How can a small helical protein grip a surface where oily aromatic rings lie among charged and polar groups? Covering the rings takes nonpolar side chains of the right shape, while any polar group buried along the way needs a partner to replace the water it loses. This site on a glycosyl transferase from Acetobacter poses both problems at once.

The target sequence is: MTVAQFPPLWQAFDPVWYRQEYKDVLGDAATLPDEDLAIWYQSQGAFSGHSPNRYFDEEWYRRNCREAQEALASGQYRSGFEHYCQIGFKTQSPHYLFSERYYTTRFADANAQALASQGFANGYDHYLRVGDQEKRSGHLFFNPDVYLQNCPAEASDEPLPPFRQFLHTDRTLPNHVVLSEHFNPEWYARMNPNAVMMVEYGYMPNVLYQFLADFTPNGF

The starting minibinder is: FSEELISELAEIVLEERMTFKQLKKYIRKNHPELDEKQVTELASMAASKVTMQDPELIEELED

Predicted complex (target, then binder):
Amino acid sequence: MTVAQFPPLWQAFDPVWYRQEYKDVLGDAATLPDEDLAIWYQSQGAFSGHSPNRYFDEEWYRRNCREAQEALASGQYRSGFEHYCQIGFKTQSPHYLFSERYYTTRFADANAQALASQGFANGYDHYLRVGDQEKRSGHLFFNPDVYLQNCPAEASDEPLPPFRQFLHTDRTLPNHVVLSEHFNPEWYARMNPNAVMMVEYGYMPNVLYQFLADFTPNGF
Amino acid sequence: FSEELISELAEIVLEERMTFKQLKKYIRKNHPELDEKQVTELASMAASKVTMQDPELIEELED
């Protein structure tokens, strides 16, 4: 049995996570059964820019995928997630700290040809199932060894690999949490007070996200 | 650490195309009074400044 026999982890709606993540904006929908909440996401939450699970960042995807922006404007797709699942997954990045280009060009056993021959849907599928466990980096600004020095793995029988552990933490990272040798969030915050204001007002979850949102080269 | 020192180190990284490991070695040699935690912090600030100026160089040097 190969990994290719299972759907990608990024593909499924996660009602437990969704209910908690959007608890302040769901209103009466927060009390729906999981099946009804999934329908509510498809008809309401997706249009509002909500993410379906912790693996896919809807607002980031809309910011960084012009084809998705155009498809949403024309009404072809209801959300960036729908676009990603049908088309974008082969080339586009679903999360601000994972780059499909970076991952598939850096690792020969995870280039497009190798992924297809092994039955992985894309680099992110391979990363979540294999590469993360091997402590590979999926993004220039997420170094798993640096992350674990600041946020050690939880003691448990089955600890999550570094990137998945990160995805289970609050997106509002304190500035002393360092994810990469090449980005010092305390220094960045000191040098960029507008970024601090954007985070404090709730427009951005943390200063690294703000830096990446302002920095325009695609393919990080 | 002063911004003058951070800027000087960032310029050296850009000019010499230093990896992070090479930058730490340079700092240890030129600032022997700093402990390892301080060396890492200074290197991180200088590397962050390079990142803001030329992030493609950082990706290239991580080979």
């Amino acid at each position: 049995m190969t990994v290719a026999q299972f759907p990608p982890l990024w593909q499924a709606f996660d009602p437990v996570w969704y209910r908690q993540e959007y608890k302040d904006v769901l209103g009466d929908a927060a009390t729906l059964p999981d099946e009804d909440l999934a329908i509510w996401y498809q008809s309401q939450g997706a249009f509002s820019g909500h993410s379906p699970n912790r693996y896919f960042d809807e607002e980031w995807y809309r910011r960084n995928c012009r084809e998705a922006q155009e498809a949403l404007a024309s009404g072809q797709y209801r959300s960036g997630f729908e676009h990603y699942c049908q088309i974008g997954f082969k080339t586009q990045s679903p999360h601000y700290l994972f780059s499909e280009r970076y991952y598939t060009t850096r690792f020969a056993d995870a280039n497009a040809q190798a992924l297809a021959s092994q039955g992985f849907a894309n680099g992110y599928d391979h990363y979540l199932r294999v590469g993360d466990q091997e402590k590979r980096s999926g993004h220039l600004f997420f170094n798993p060894d640096v992350y674990l020095q600041n946020c050690p793995a939880e003691a448990s029988d089955e600890p999550l690999p570094p990137f998945r552990q990160f995805l289970h933490t609050d997106r509002t990272l304190p500035n002393h949490v360092v994810l990469s040798e090449h980005f010092n969030p305390e220094w960045y915050a000191r040098m960029n007070p507008n970024a601090v204001m954007m985070v404090e007002y709730g427009y951005m979850p943390n200063v690294l996200y703000q830096f990446l949102a302002d920095f325009t080269p695609n393919g990080f | 650490f002063s911004e003058e020192l951070i800027s000087e180190l960032a310029e050296i990284v850009l000019e010499e195309r230093m990896t992070f490991k090479q930058l730490k070695k340079y700092i240890r040699k030129n600032h022997p009074e700093l402990d390892e935690k301080q060396v890492t912090e200074l290197a991180s600030m200088a590397a962050s400044k390079v990142t803001m100026q030329d992030p493609e160089l950082i990706e290239e040097l991580e080979d």

The binder has 63 residues, and every residue numbered above 100 belongs to the target. All structures and binding outcomes here are computed predictions, with no measurement behind them.

## Step 1: Positions 58 and 59

What happens when binder helix 4 changes Ile58 to Arg and Glu59 to Lys? The result is a predicted loss. Ile58 rests against the target's Leu140 and His182, and Glu59 forms a salt bridge with Arg101. The variant cannot be placed reliably, but two new positive charges near an arginine plausibly turn attraction into repulsion. The starting sequence remains the working design, the best so far and the basis for the next step.

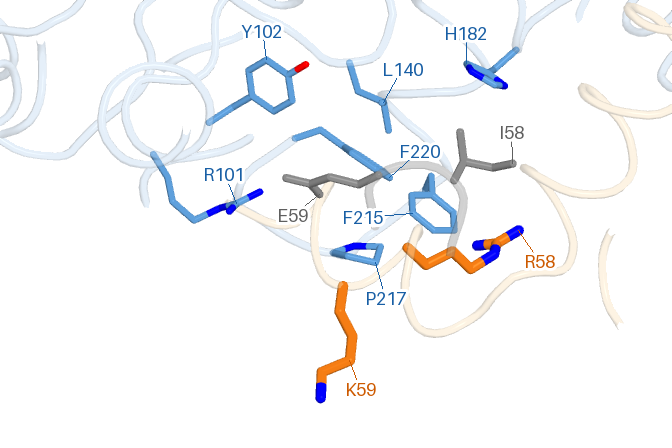
Ile58 to Arg and Glu59 to Lys are overlaid on the earlier pose, with old side chains gray, new ones orange, and target residues including Arg101, Leu140 and His182 blue. Throughout, dashed lines are the polar contacts of just the one model drawn; some don't hold up in repeat predictions, and the text doesn't count them.

## Step 2: Positions 45 and 58

How does the binder fare with Met45 to Leu and Ile58 to His? It scores far below the working design. Met45, on helix 3, lies against the target's Trp187. Leucine is shorter and branched, while histidine brings polarity to Ile58's spot beside Leu140. Either could spoil the fit, and no dependable structure emerges to say which.

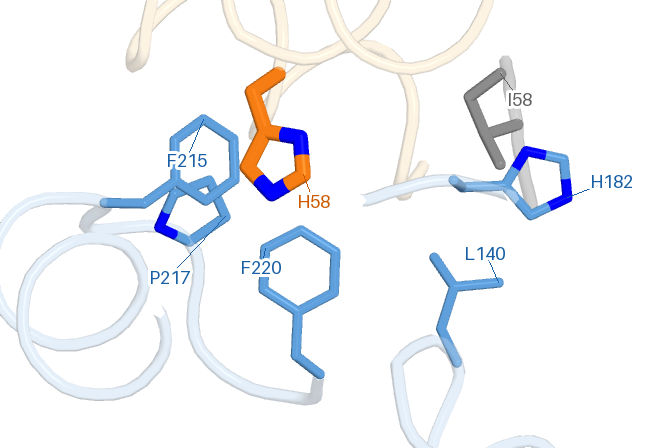
Ile58 to His is laid onto the earlier pose near target Leu140 and His182.

## Step 3: Positions 41 and 62

What follows from changing Glu41 to Tyr and Glu62 to Pro? The pair brings a predicted loss. Glu41, on helix 3, only grazes the target's Asn184, whereas Glu62, in the terminal loop, hydrogen bonds to His182 and, through its backbone, to Arg106. The new arrangement is uncertain, though proline may cost both bonds by removing the carboxylate and constraining the backbone.

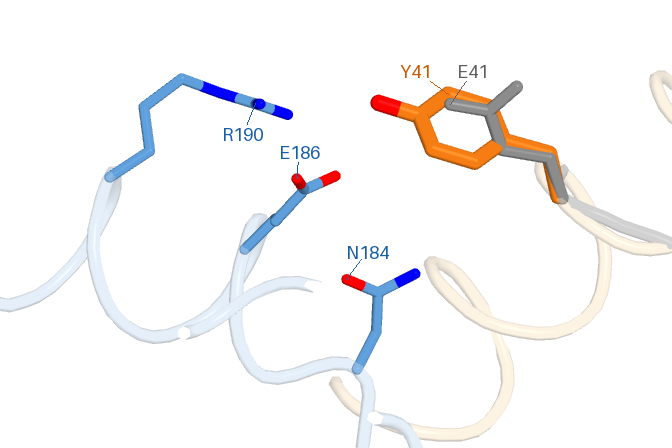
Glu41 to Tyr is superimposed on the earlier pose with target Asn184, Glu186 and Arg190.

## Step 4: Positions 49 and 51

What if helix 3 changes Lys49 to Leu and Thr51 to Ala? This gives a large predicted gain, and both replacements enter the working design. Leu49 meets the target's Trp187 as lysine did, but without a charge. Ala51 gives up threonine's hydrogen bond to the His182 backbone and only brushes Phe141 and Phe211.

Elsewhere, binder Ile6 reaches Trp187, Lys24 forms a salt bridge with Glu181, and Met45 meets Asn184, while Pro55 leaves Phe215 and Ile58 leaves Leu140. A less polar helix may settle better among the rings, although neither replacement can be credited alone.

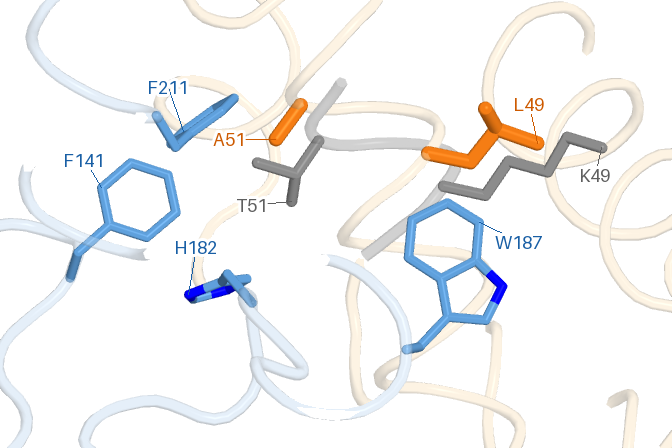
Lys49 to Leu and Thr51 to Ala appear with target Phe141, His182, Trp187 and Phe211.

## Step 5: Positions 44 and 48

How does the same helix respond to Ser44 to Ile and Ser48 to Thr? The predicted loss is large. Both serines hydrogen bond to the target's Asn184, Ser48 to its backbone. Threonine keeps a hydroxyl and isoleucine does not, so a broken bond at position 44 is a reasonable suspect, though the variant's position is unresolved.

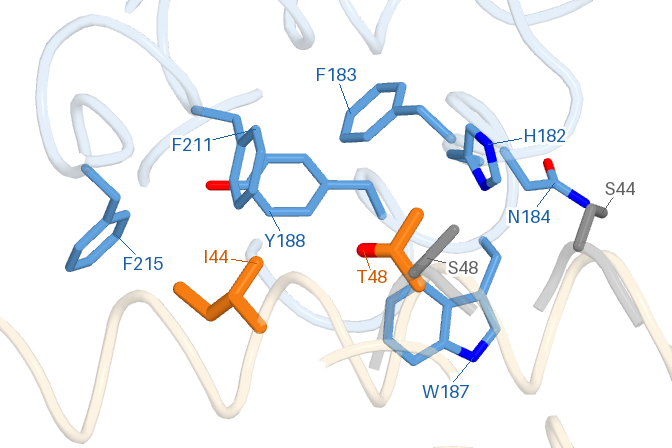
Ser44 to Ile and Ser48 to Thr are shown with target Phe183, Asn184 and Trp187.

## Step 6: Positions 51 and 62

Where do Ala51 to Ser and Glu62 to Met leave the binder? It scores far below the working design and has no trustworthy placement. Glu62 by now forms a salt bridge with the target's Arg106 and a hydrogen bond with Tyr102, which methionine cannot reproduce. Serine also returns a hydroxyl to the oily neighborhood of Phe141 and Phe211, so both replacements may contribute.

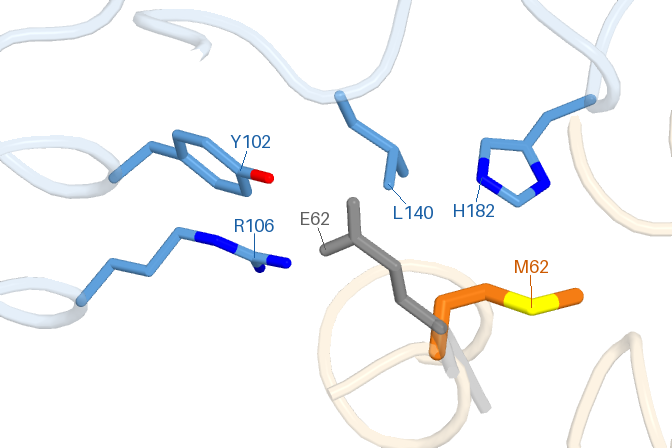
Glu62 to Met is drawn among target Tyr102, Arg106, Leu140 and His182.

## Step 7: Positions 20 and 52

What is the effect of Phe20 to Tyr with Met52 to Trp? A large predicted loss follows. Phe20, on helix 2, touches the target's Glu181, and Met52, on helix 3, nestles among Trp187, Tyr188, Phe211 and Phe215. A rigid indole may not fit where a flexible chain does, but the model gives no firm view of the new contacts.

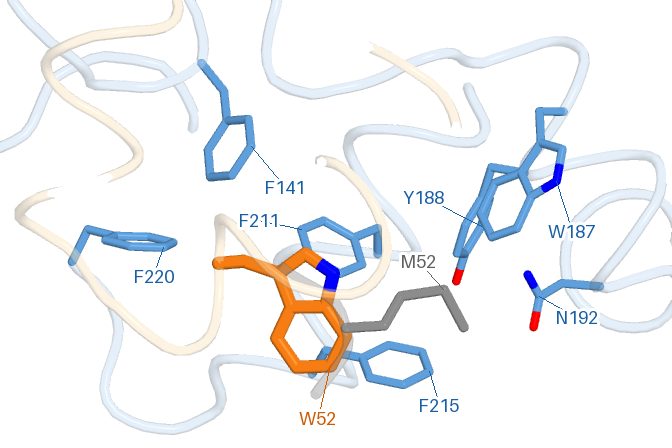
Met52 to Trp is overlaid on the earlier pose amid target Trp187, Tyr188, Phe211 and Phe215.

## Step 8: Positions 48 and 58

What comes of pairing Ser48 to Thr with Ile58 to Met? The variant scores above the working design and takes its place. Thr48 keeps the bond to the target's Asn184 backbone and the contact with Trp187, and also reaches Phe183 and Tyr188. Met58 lies against His182, as isoleucine did. Binder Phe20 gains contact with His182, while Glu3 loses its hydrogen bond to Trp187.

Threonine's extra methyl may help by covering more aromatic surface, though its effect is not isolated. Its presence here strengthens the suspicion against Ile44 in step 5.

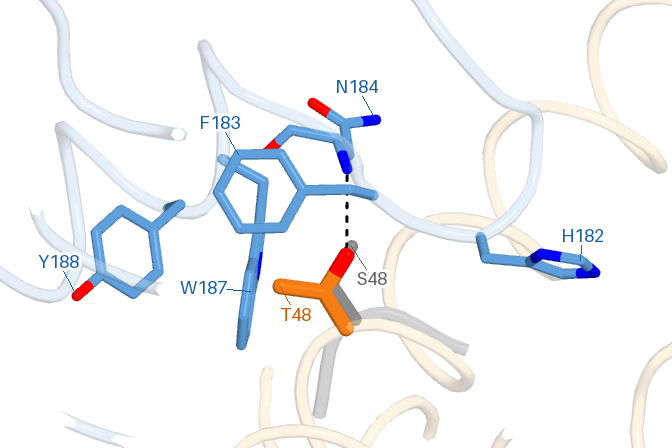
Ser48 to Thr is shown beside target Phe183, Asn184, Trp187 and Tyr188.

## Step 9: Positions 44 and 52

How do Ser44 to Phe and Met52 to Arg affect the design? They produce a large predicted loss, with no clear bound arrangement. Phenylalanine cannot make serine's hydrogen bond to the target's Asn184, and arginine would bring a charge to methionine's place among Tyr188, Phe211 and Phe215. Arginine can stack on rings, but burying it here probably costs too much.

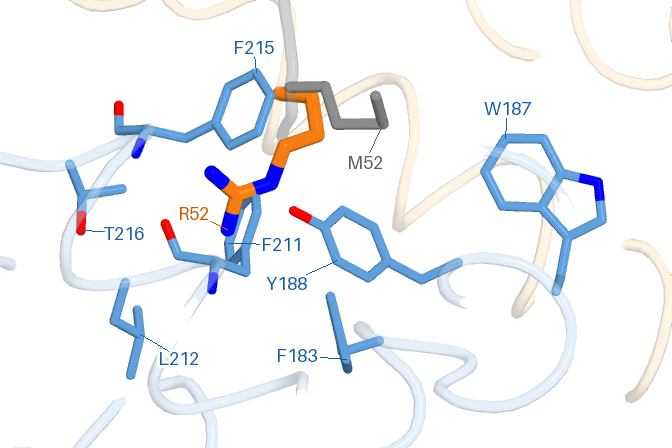
Met52 to Arg is laid onto the earlier pose among target Tyr188, Phe211 and Phe215.

## Step 10: Positions 44 and 45

What about the neighboring replacements Ser44 to Val and Met45 to Gln? Together they score far below the working design. Valine lacks the hydroxyl that bonds to the target's Asn184, and glutamine puts an amide where methionine covers Trp187. The new contacts are uncertain, but each position seems to receive the opposite polarity from what its partner suits.

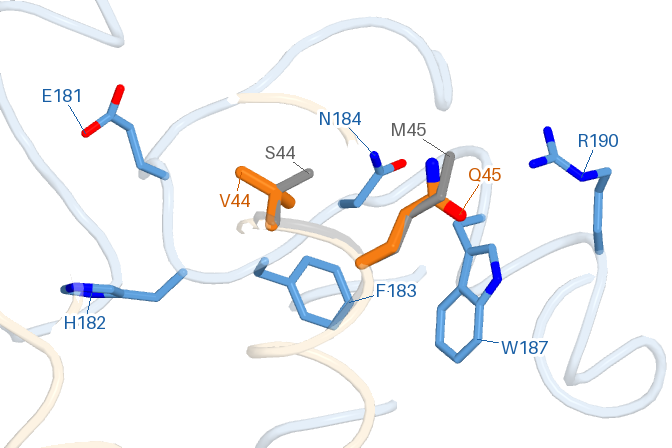
Ser44 to Val and Met45 to Gln are superimposed on the earlier pose near target Asn184 and Trp187.

## Step 11: Positions 45 and 58

What do Met45 to His and Met58 to Tyr bring? The outcome is a large predicted loss. These methionines lean on the target's Trp187 and His182, respectively. Flat, partly polar rings may adapt less readily than aliphatic chains, although the variant is too poorly placed to confirm this.

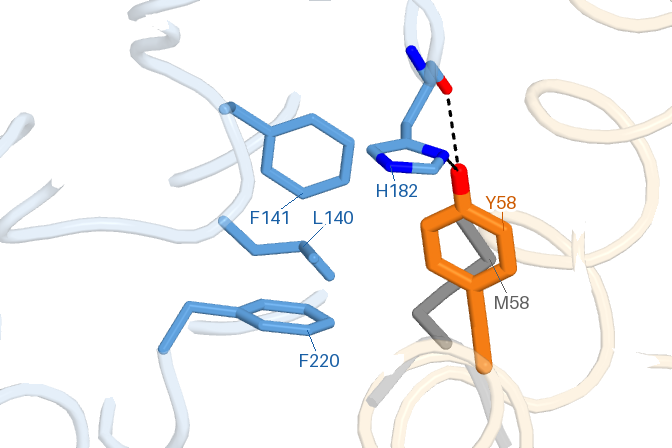
Met58 to Tyr appears with target Leu140, Phe141, His182 and Phe220.

## Step 12: Positions 20 and 58

How does Phe20 to Tyr work alongside Met58 to Gly? The binder scores far below the working design, and its docking becomes uncertain. Glycine removes the side chain that meets the target's His182 and may loosen helix 4. Tyrosine adds a hydroxyl to the ring beside Glu181 and His182. As in step 7, its own effect cannot be separated from its partner's.

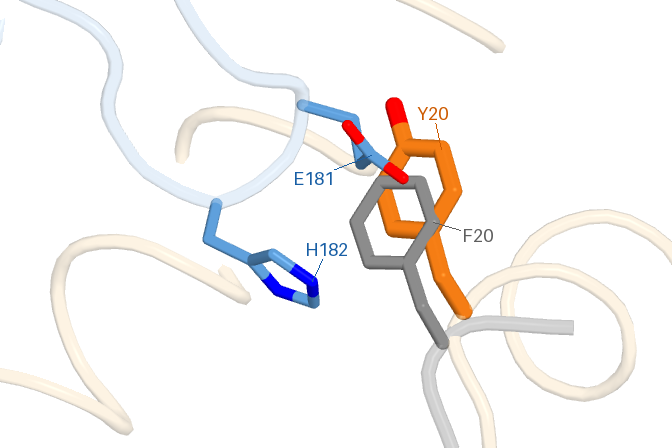
Phe20 to Tyr is drawn beside target Glu181 and His182.

## Step 13: Positions 41 and 61

What results from Glu41 to Lys and Leu61 to Ile? There is a large predicted loss. Glu41 only skims the target's Asn184, Leu61 has no consistent partner on the target, and the variant yields no reliable complex. The contacts do not explain this result.

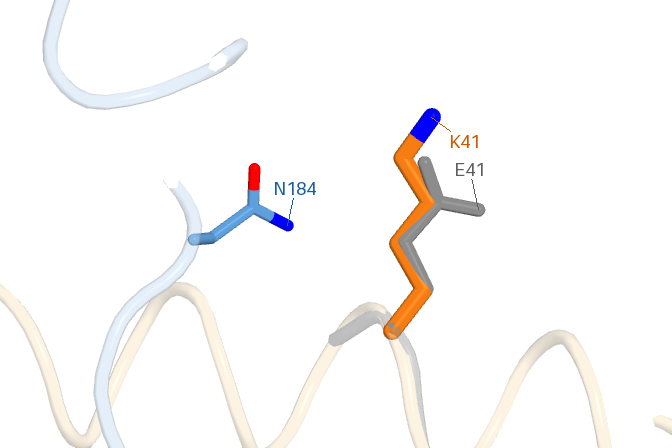
Glu41 to Lys is overlaid on the earlier pose near target Asn184.

## Step 14: Positions 45 and 52

How does helix 3 take Met45 to Asp and Met52 to Pro? The variant scores far below the working design, with no settled position on the target. Aspartate would set a charge against Trp187, while proline is probably too short to fill Met52's space among Tyr188, Phe211 and Phe215. Lacking a backbone amide hydrogen, proline may also distort the helix.

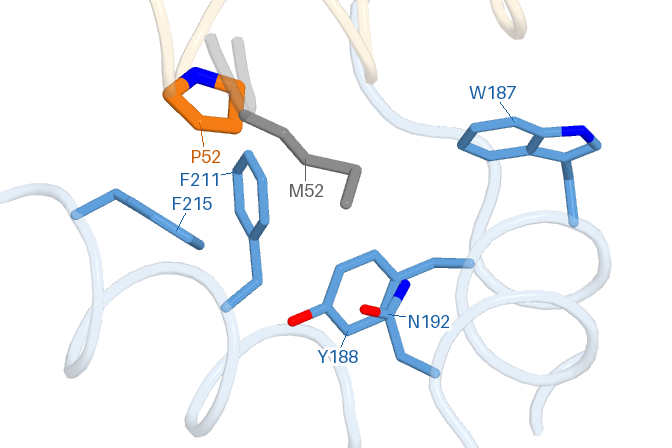
Met52 to Pro is shown with target Trp187, Tyr188, Phe211 and Phe215.

## Step 15: Positions 6 and 61

What happens with Ile6 to Glu and Leu61 to Ala? The predicted loss is again large. Ile6 reaches from helix 1 to the target's Trp187, whose ring face is a poor match for a carboxylate. Leu61 has no lasting target contact but might support the binder's own fold. Without a dependable structure, both explanations remain inferences.

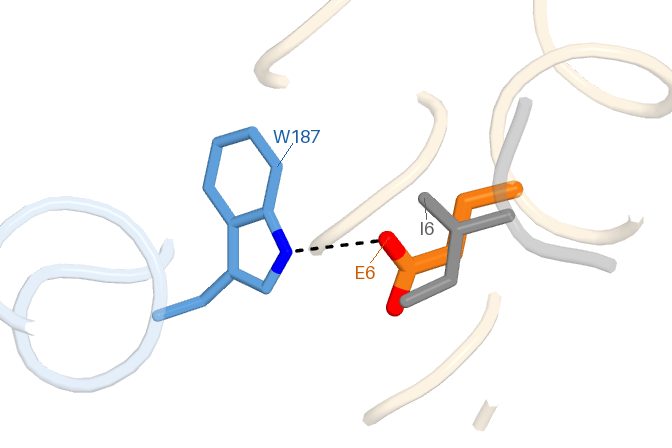
Ile6 to Glu appears next to target Trp187.

## Step 16: Positions 14 and 55

Where do Leu14 to Arg and Pro55 to Ile lead? They yield a predicted gain, and both join the working design. On helix 4, Pro55 touches the target's Thr216 and Phe220, whereas Ile55 meets Phe141, Phe211 and Phe220. Binder Met58 also reaches Leu140. Position 14, on helix 1, makes no consistent target contact before or after, so better coverage of the rings is the likelier explanation, though it is not tested separately.

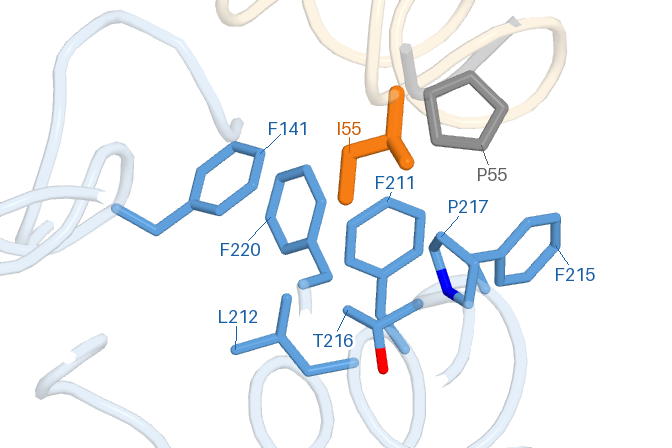
Pro55 to Ile is drawn among target Phe141, Phe211, Thr216 and Phe220.

## Step 17: Positions 49 and 51

What is the effect of Leu49 to Val and Ala51 to Leu? This pair scores far below the working design. Leu49 covers the target's Trp187, and Ala51 now sits against Phe211. The variant's contacts cannot be established, but valine may fall short of the tryptophan while leucine crowds the phenylalanine.

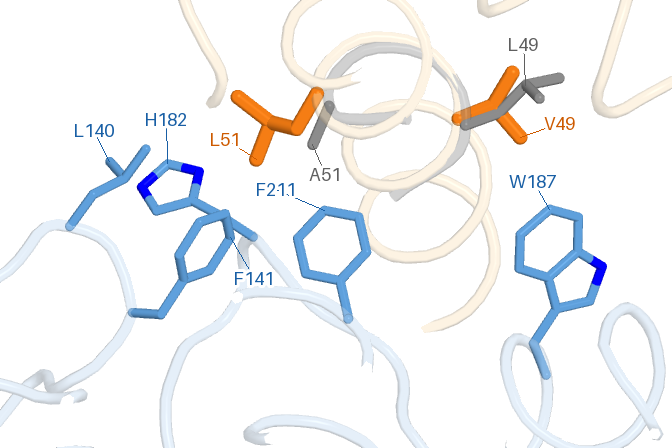
Leu49 to Val and Ala51 to Leu are laid onto the earlier pose near target Phe141, Trp187 and Phe211.

## What the target wants

The best design is the one from step 16, which scores far above the start and has a confidently predicted interface. It carries Leu14 to Arg, Ser48 to Thr, Lys49 to Leu, Thr51 to Ala, Pro55 to Ile and Ile58 to Met.

Its sequence is: FSEELISELAEIVREERMTFKQLKKYIRKNHPELDEKQVTELASMAATLVAMQDIELMEELED

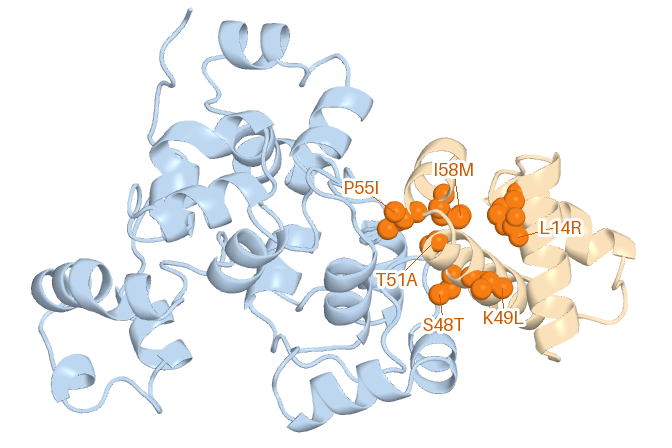
The final complex shows the target in pale blue and the binder in pale orange, with side chains that differ from the start as orange spheres.

Because the replacements come in pairs, preferences at single positions are inferred. The predictions favor aliphatic side chains over the target's rings. Binder Ile6, Met45 and Leu49 surround Trp187, flexible Met52 fits among Trp187, Tyr188, Phe211 and Phe215, and Ile55 covers Phe141, Phe211 and Phe220. Met58 extends this surface to Leu140 and His182, while position 51 appears to suit something small and nonpolar, such as alanine.

They also favor matched partners for polar groups: small hydroxyl side chains at binder positions 44 and 48 for Asn184, glutamates at 59 and 62 for Arg101 and Arg106, and Lys24 for Glu181. They weigh against charges at 6, 45 or 52, rings in place of the interface methionines, bulk at 51, arginine or glycine at 58, and nonpolar replacements for Ser44 or Glu62.